Changing a minibinder against a response regulator

A tryptophan stands out on one helix of the target, a two-component system response regulator from Nanchangia anserum. Beside it lie a leucine and a phenylalanine, and farther off is an acidic loop. We follow mutants of a 91-residue minibinder at this site, each made from the best design so far. All structures and effects come from comparing computer-predicted interfaces, not from measurement.

Target: MTQGDDVADTDYLDLLVYSEDSALREAVISAVGSRPGKGLPRARWTEAATAAGAQDKIHHGNFAAIVLDAETTKVSGMVLAKTLEQEEDTVPPVIMLVARPQDEWLARFSGAMTCVALPIDPRELQEAVAGAVA

Starting binder: SRRKKLRKLSEEKLRELEELFNWIINEVEEPRKAFRQLRIILEMYKGRLSKETYEKAKKIIERALANPNPEEGAQENRRRVKELIYGQLKQ

We begin in the binder's second helix with Glu43 to Met and Met44 to Arg. Glu43 rests on target Val79, while Met44 nestles among target Met78, Val79, Lys82, Leu106, Phe109 and Ser110. When both changes are introduced, predicted binding is greatly weakened. No reliable bound arrangement emerges, perhaps because a charge enters a mostly nonpolar pocket, though this pair cannot separate the changes. The starting design stays.

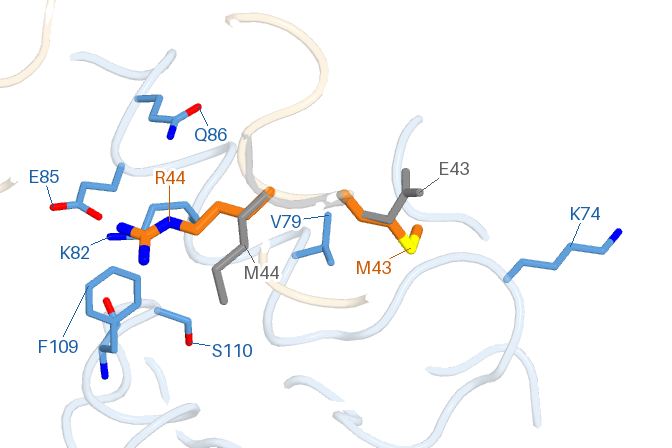
Met44 to Arg and Glu43 to Met, overlaid on the earlier pose, with old side chains gray, new ones orange and target residues, including Val79, Lys82 and Phe109, blue. The close-ups each come from a single predicted structure, whose polar contacts are dashed; the text follows the consensus of the predictions, so the two can differ.

Next come Trp23 to Arg in the first helix and Lys33 to Thr in the second. The old residues touch target Trp105 and Gln102, respectively. Against the starting design, the pair is predicted to make a better binder, and both changes carry forward. Arg23 still lies against Trp105, while Thr33 only grazes Gln102. Binder Arg36 gains a salt bridge to target Asp103 and contact with Arg100, binder Leu20 reaches target Leu106, and binder Ser1 loses a hydrogen bond to target His59. The helices may settle more snugly, but neither change alone can be credited.

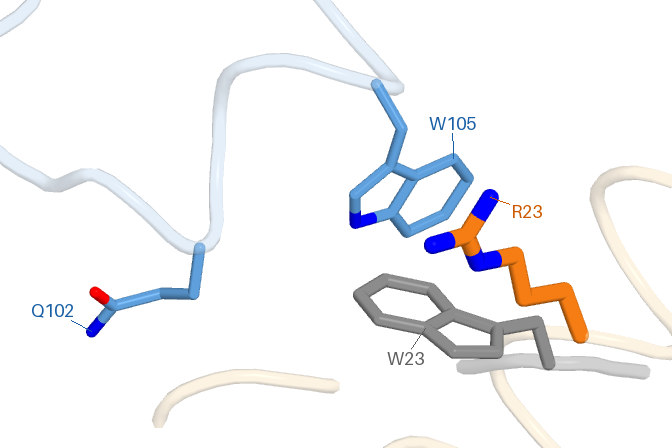
Trp23 to Arg beside target Gln102 and Trp105.

Gly47 to Lys alters a second-helix position with no lasting target contact. The change is predicted to be neutral for binding and, like every neutral change, is left behind. Lys47 forms a salt bridge with target Glu87, but competition from water may cancel its value.

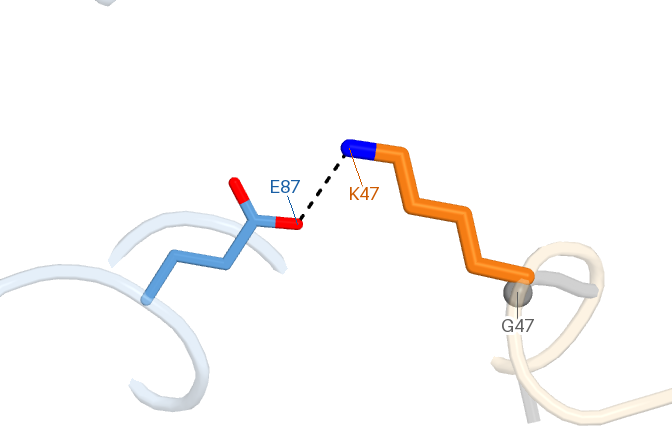
Gly47 to Lys with target Glu87.

Arg3 to Gln and Leu6 to Asp fall in the binder's N-terminal loop, where Arg3 now has no regular partner and Leu6 brushes target Gln86 and Glu87. This mutant is modelled to bind about as tightly as the best design so far. Neither new residue engages the target, and there was probably little to lose.

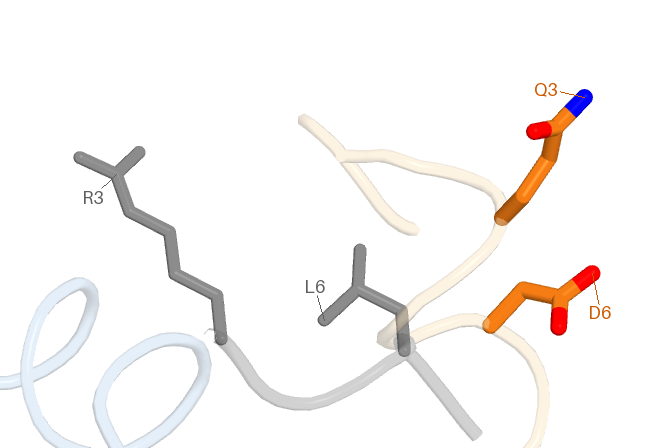
Arg3 to Gln and Leu6 to Asp, overlaid, with no target residue nearby.

Asn26 to Tyr puts a ring at a first-helix position that has no hold on the target. What it does, basically, is leave predicted binding as it was. Tyr26 finds no partner either, apparently lying too far away.

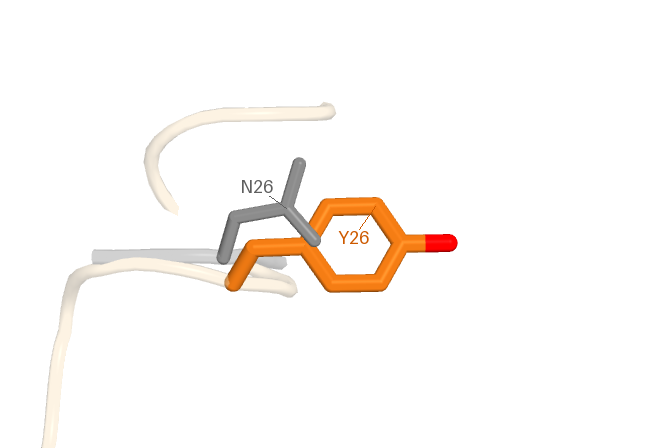
Asn26 to Tyr, with no target residue in range.

Lys5 to Pro replaces a loop residue with no consistent target contact. When it is introduced, computed binding is essentially unchanged. Pro5 just grazes target Gln86, and any stiffening of the backbone seems to bring little.

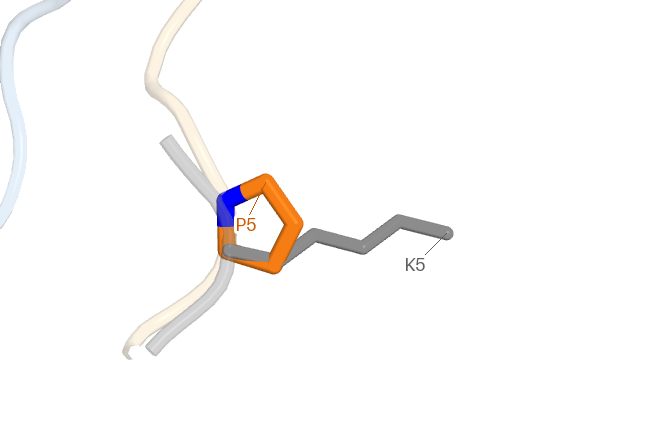
Lys5 to Pro, with no target residue close by.

Lys4 to Arg keeps the charge of a loop residue that lightly touches target Asp89. Against the best design so far, predicted binding is about the same. Arg4 makes no lasting contact, suggesting that the light touch is dispensable.

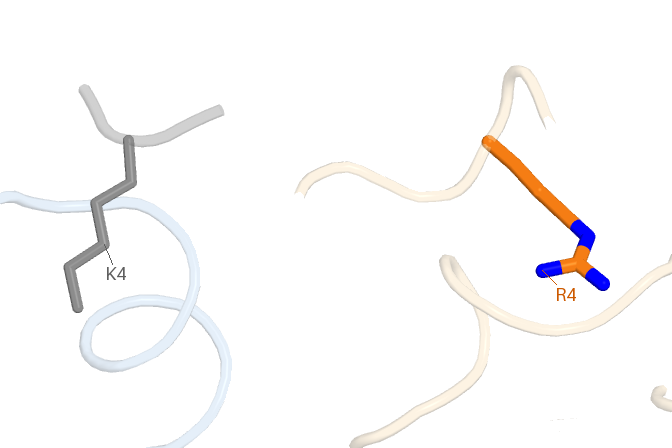
Lys4 to Arg, overlaid, with no target residue in reach.

Arg2 to Tyr alters another loop residue currently without a stable partner. The change is neutral for predicted binding. Tyr2 does lie against target Gln55 and His59, but holding a mobile chain end still may cost as much as the contact returns.

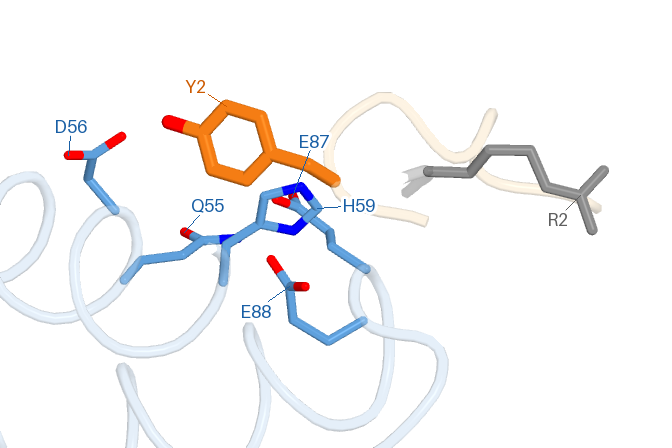
Arg2 to Tyr, overlaid, near target Gln55, His59 and Glu88.

Glu43 to Arg reverses the charge of the second-helix residue resting on target Val79. The resulting mutant is expected to bind about as tightly as the best design so far. Arg43 keeps that contact, which probably uses the carbon stem of the side chain more than its tip.

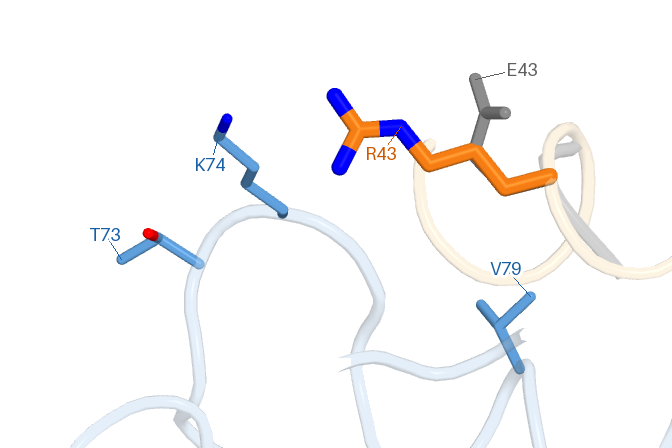
Glu43 to Arg near target Thr73, Lys74 and Val79.

Arg3 to Glu comes with Arg23 to Trp, restoring the original ring. Arg3 is unengaged, and Arg23 leans on target Trp105. The pair basically leaves modelled binding where it was. Glu3 stays free, Trp23 meets Trp105, and binder Leu20 loses target Leu106. This hints that the earlier gain owes more to Thr33, although the change at position 3 clouds the comparison.

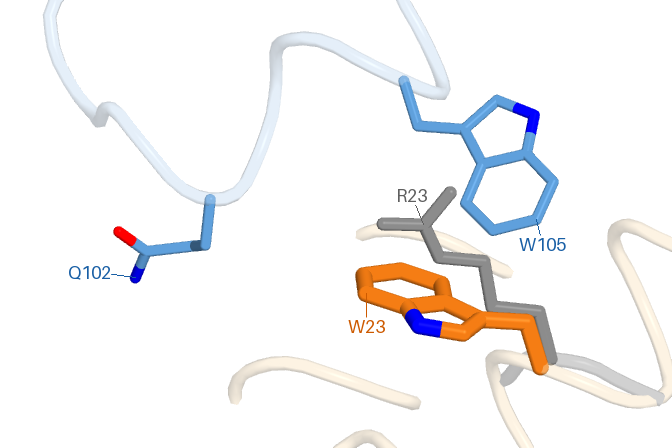
Arg23 to Trp beside target Gln102 and Trp105.

Now take Arg23 to Phe with Gln37 to Arg. Arg23 contacts target Trp105, while Gln37, in the second helix, touches target Trp105 and Leu106 and hydrogen bonds to Asp103 and the backbone of Gln102. When these changes are introduced, predicted binding is weakened, so they are dropped. Phe23 stays on Trp105. Arg37 keeps the backbone bond and forms a salt bridge with Asp103, but leaves Trp105. Binder Met44 and Arg36 lose their packing against target Leu106 and Arg100, respectively, although binder Ser1 gains hydrogen bonds. The longer arginine may disturb the helix's fit.

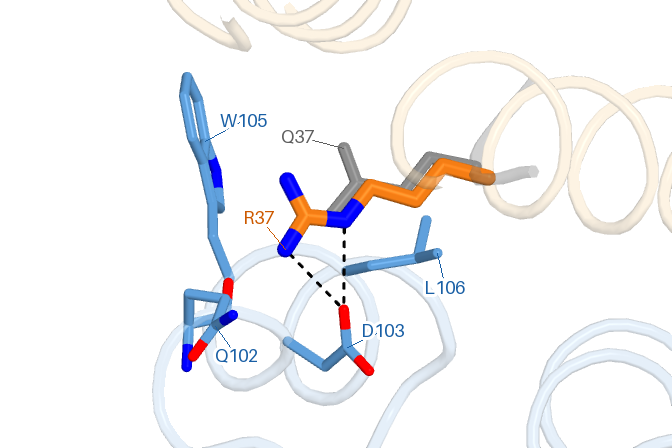
Gln37 to Arg among target Gln102, Asp103, Trp105 and Leu106.

Lys4 to Arg returns alongside Lys13 to Glu. Lys4 skims target Asp89, and Lys13, in the first helix, forms a salt bridge with target Glu85. Against the best design so far, the pair is predicted to leave binding much the same. Both contacts vanish, so this bridge probably contributes little.

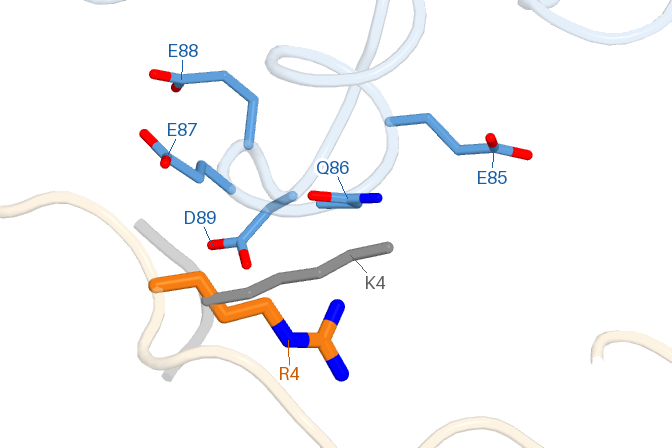
Lys4 to Arg with target Glu85 through Asp89.

Lys4 to Met removes the charge from that same loop residue near target Asp89. This is neutral for computed binding. Met4 has no persistent partner, and the position appears not to need a positive charge.

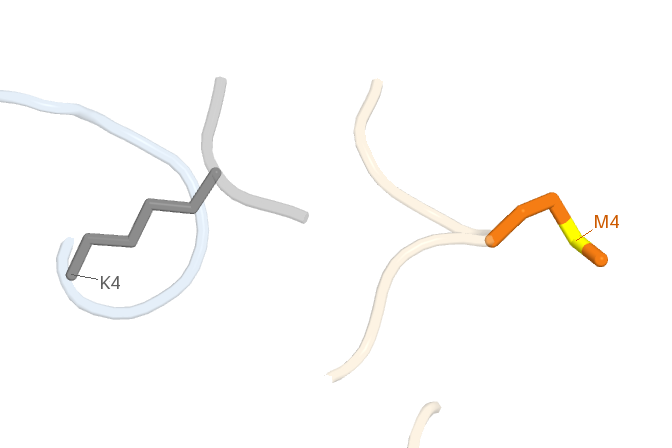
Lys4 to Met, overlaid, with no target residue nearby.

Leu17 to Ile and Ile41 to Gln affect the first and second helices. Leu17 grazes target Phe109, and Ile41 presses against target Leu106. The resulting mutant is predicted to bind far more loosely than the best design so far and is discarded. Both new residues only skim Phe109, position 41 loses Leu106, and binder Lys13 comes near the like charge of target Lys82. A polar amide in a hydrophobic seam is a plausible cause, but isoleucine's different branching could also matter.

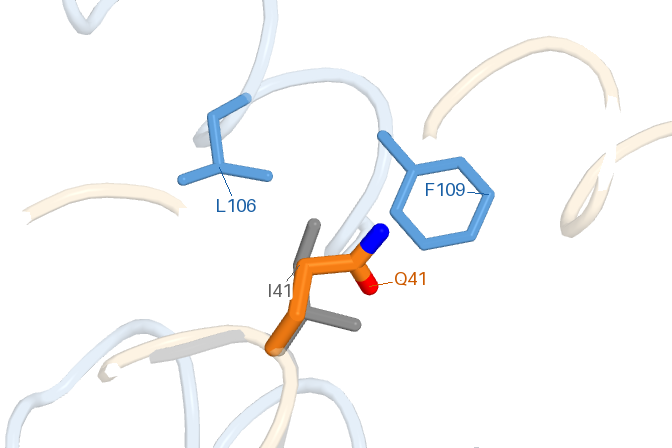
Ile41 to Gln near target Leu106 and Phe109.

Met44 to Arg now appears alone. Met44 fills the target pocket around Met78, Leu106 and Phe109, and its backbone hydrogen bonds to target Gln86. What this change does is sharply reduce predicted binding, so Met44 stays. Again the complex cannot be modelled with confidence. Arg44 is enough to cause the loss by itself, probably because burying its charge strips away water without compensation.

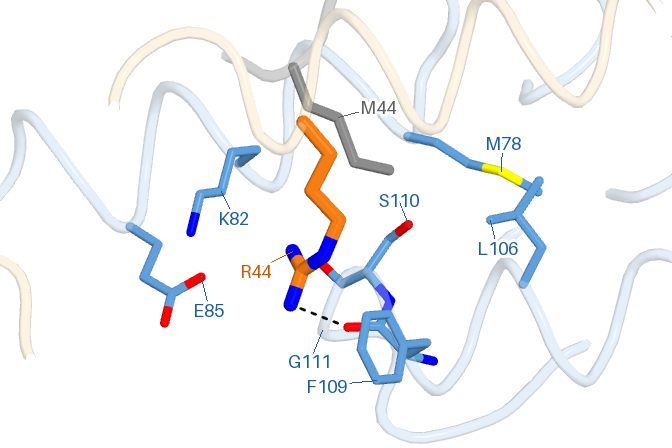
Met44 to Arg among target Met78, Lys82, Leu106 and Phe109.

Arg3 to Phe and Glu43 to Phe replace a free loop residue and the neighbor of target Val79. When the two rings are introduced, predicted binding hardly moves. Phe3 brushes target His59, Glu87 and Glu88, while Phe43 rests on Val79. Neither ring seems buried enough to help.

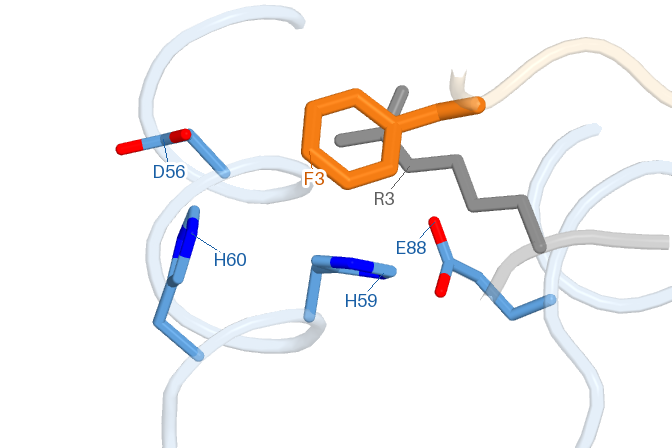
Arg3 to Phe, overlaid, near target Asp56, His59, His60 and Glu88.

Lys5 to Pro is paired with Arg23 to Phe. Lys5 is unengaged, and Arg23 lies on target Trp105. Against the best design so far, the binder's expected affinity is about unchanged. Pro5 stays free, Phe23 retains Trp105, and binder Glu16 picks up target Phe109. Since Phe23 is tolerated here, Arg37 is the likelier cause of the loss when those two were combined.

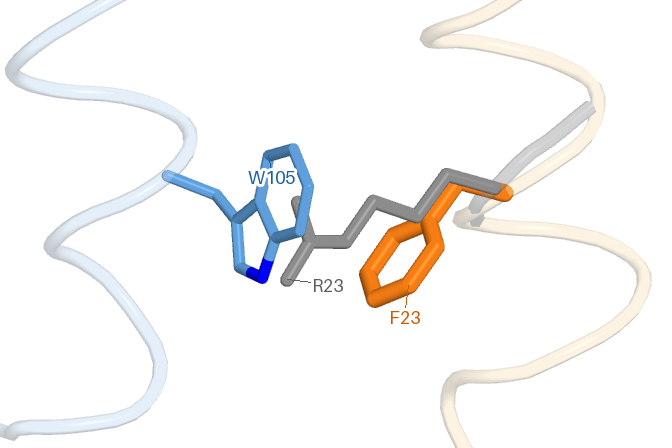
Arg23 to Phe beside target Trp105.

Arg23 to Gly removes the side chain touching target Trp105, while Arg48 to Lys alters a second-helix residue grazing target Gln86. Together they are predicted to be neutral for binding. Gly23 scarcely reaches Trp105 and Lys48 still grazes Gln86, suggesting that a side chain at position 23 is optional.

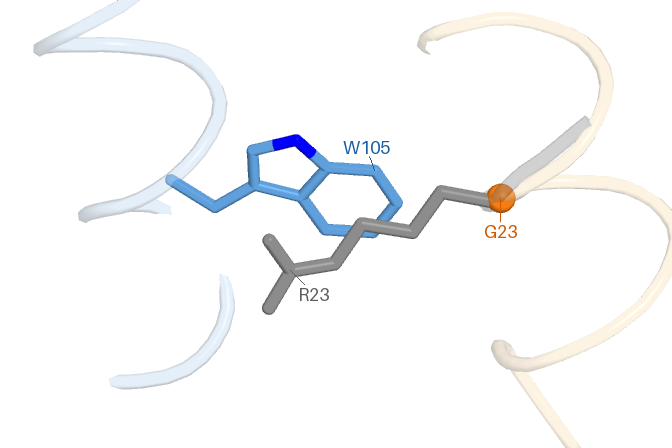
Arg23 to Gly beside target Trp105.

Leu20 to Ala shortens a first-helix residue that contacts target Trp105, Leu106 and Phe109. The resulting mutant is predicted to bind more tightly than the best design so far, and the change is kept. Ala20 gives up Leu106 but still touches Trp105 and Phe109. The contacts alone do not explain the gain; a small, helix-favoring residue may leave the two rings more room.

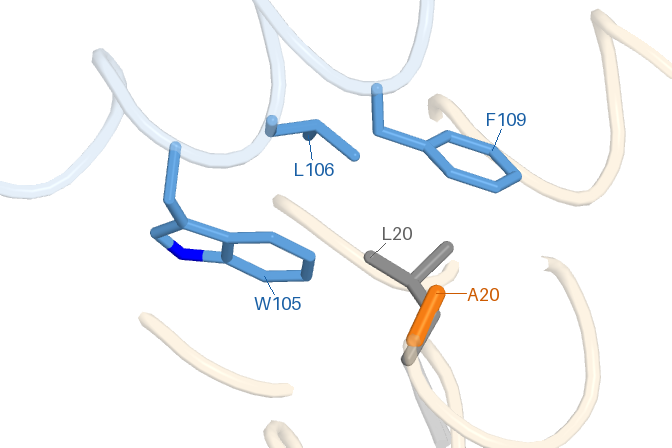
Leu20 to Ala with target Trp105, Leu106 and Phe109.

The overall best design carries Leu20 to Ala, Trp23 to Arg and Lys33 to Thr. It is predicted to bind far better than the start, with a confidently modelled interface.

Final binder: SRRKKLRKLSEEKLRELEEAFNRIINEVEEPRTAFRQLRIILEMYKGRLSKETYEKAKKIIERALANPNPEEGAQENRRRVKELIYGQLKQ

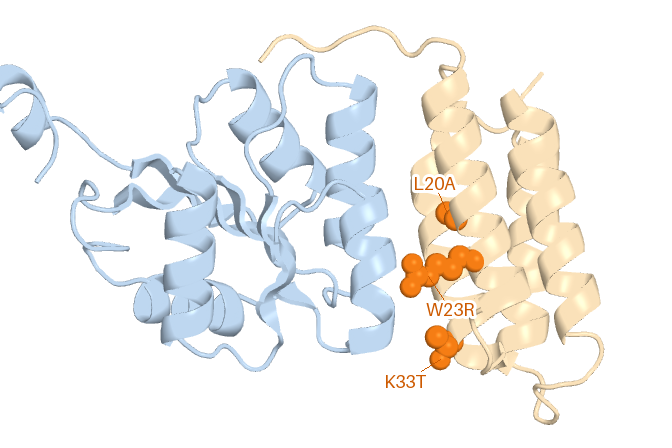
The final complex, with the target pale blue, the binder pale orange and side chains that differ from the start as orange spheres.

The predictions favor a binder that covers target Met78, Val79, Trp105, Leu106 and Phe109 with well-fitted nonpolar side chains. On the binder, that means methionine at 44, supported by Leu17, Ile40, Ile41 and Tyr45, and a small alanine in preference to leucine at 20. At the polar edge, the favored design has Gln37 hydrogen bonding to target Gln102 and Asp103, Arg36 pairing with Asp103, and Thr33 nearby. Binder positions 23 and 43 and the N-terminal loop accept varied side chains, and extra salt bridges or rings at the rim bring no predicted gain. Avoid arginine at 44 above all and, on the less direct evidence of paired changes, glutamine at 41 with isoleucine at 17, and arginine at 37.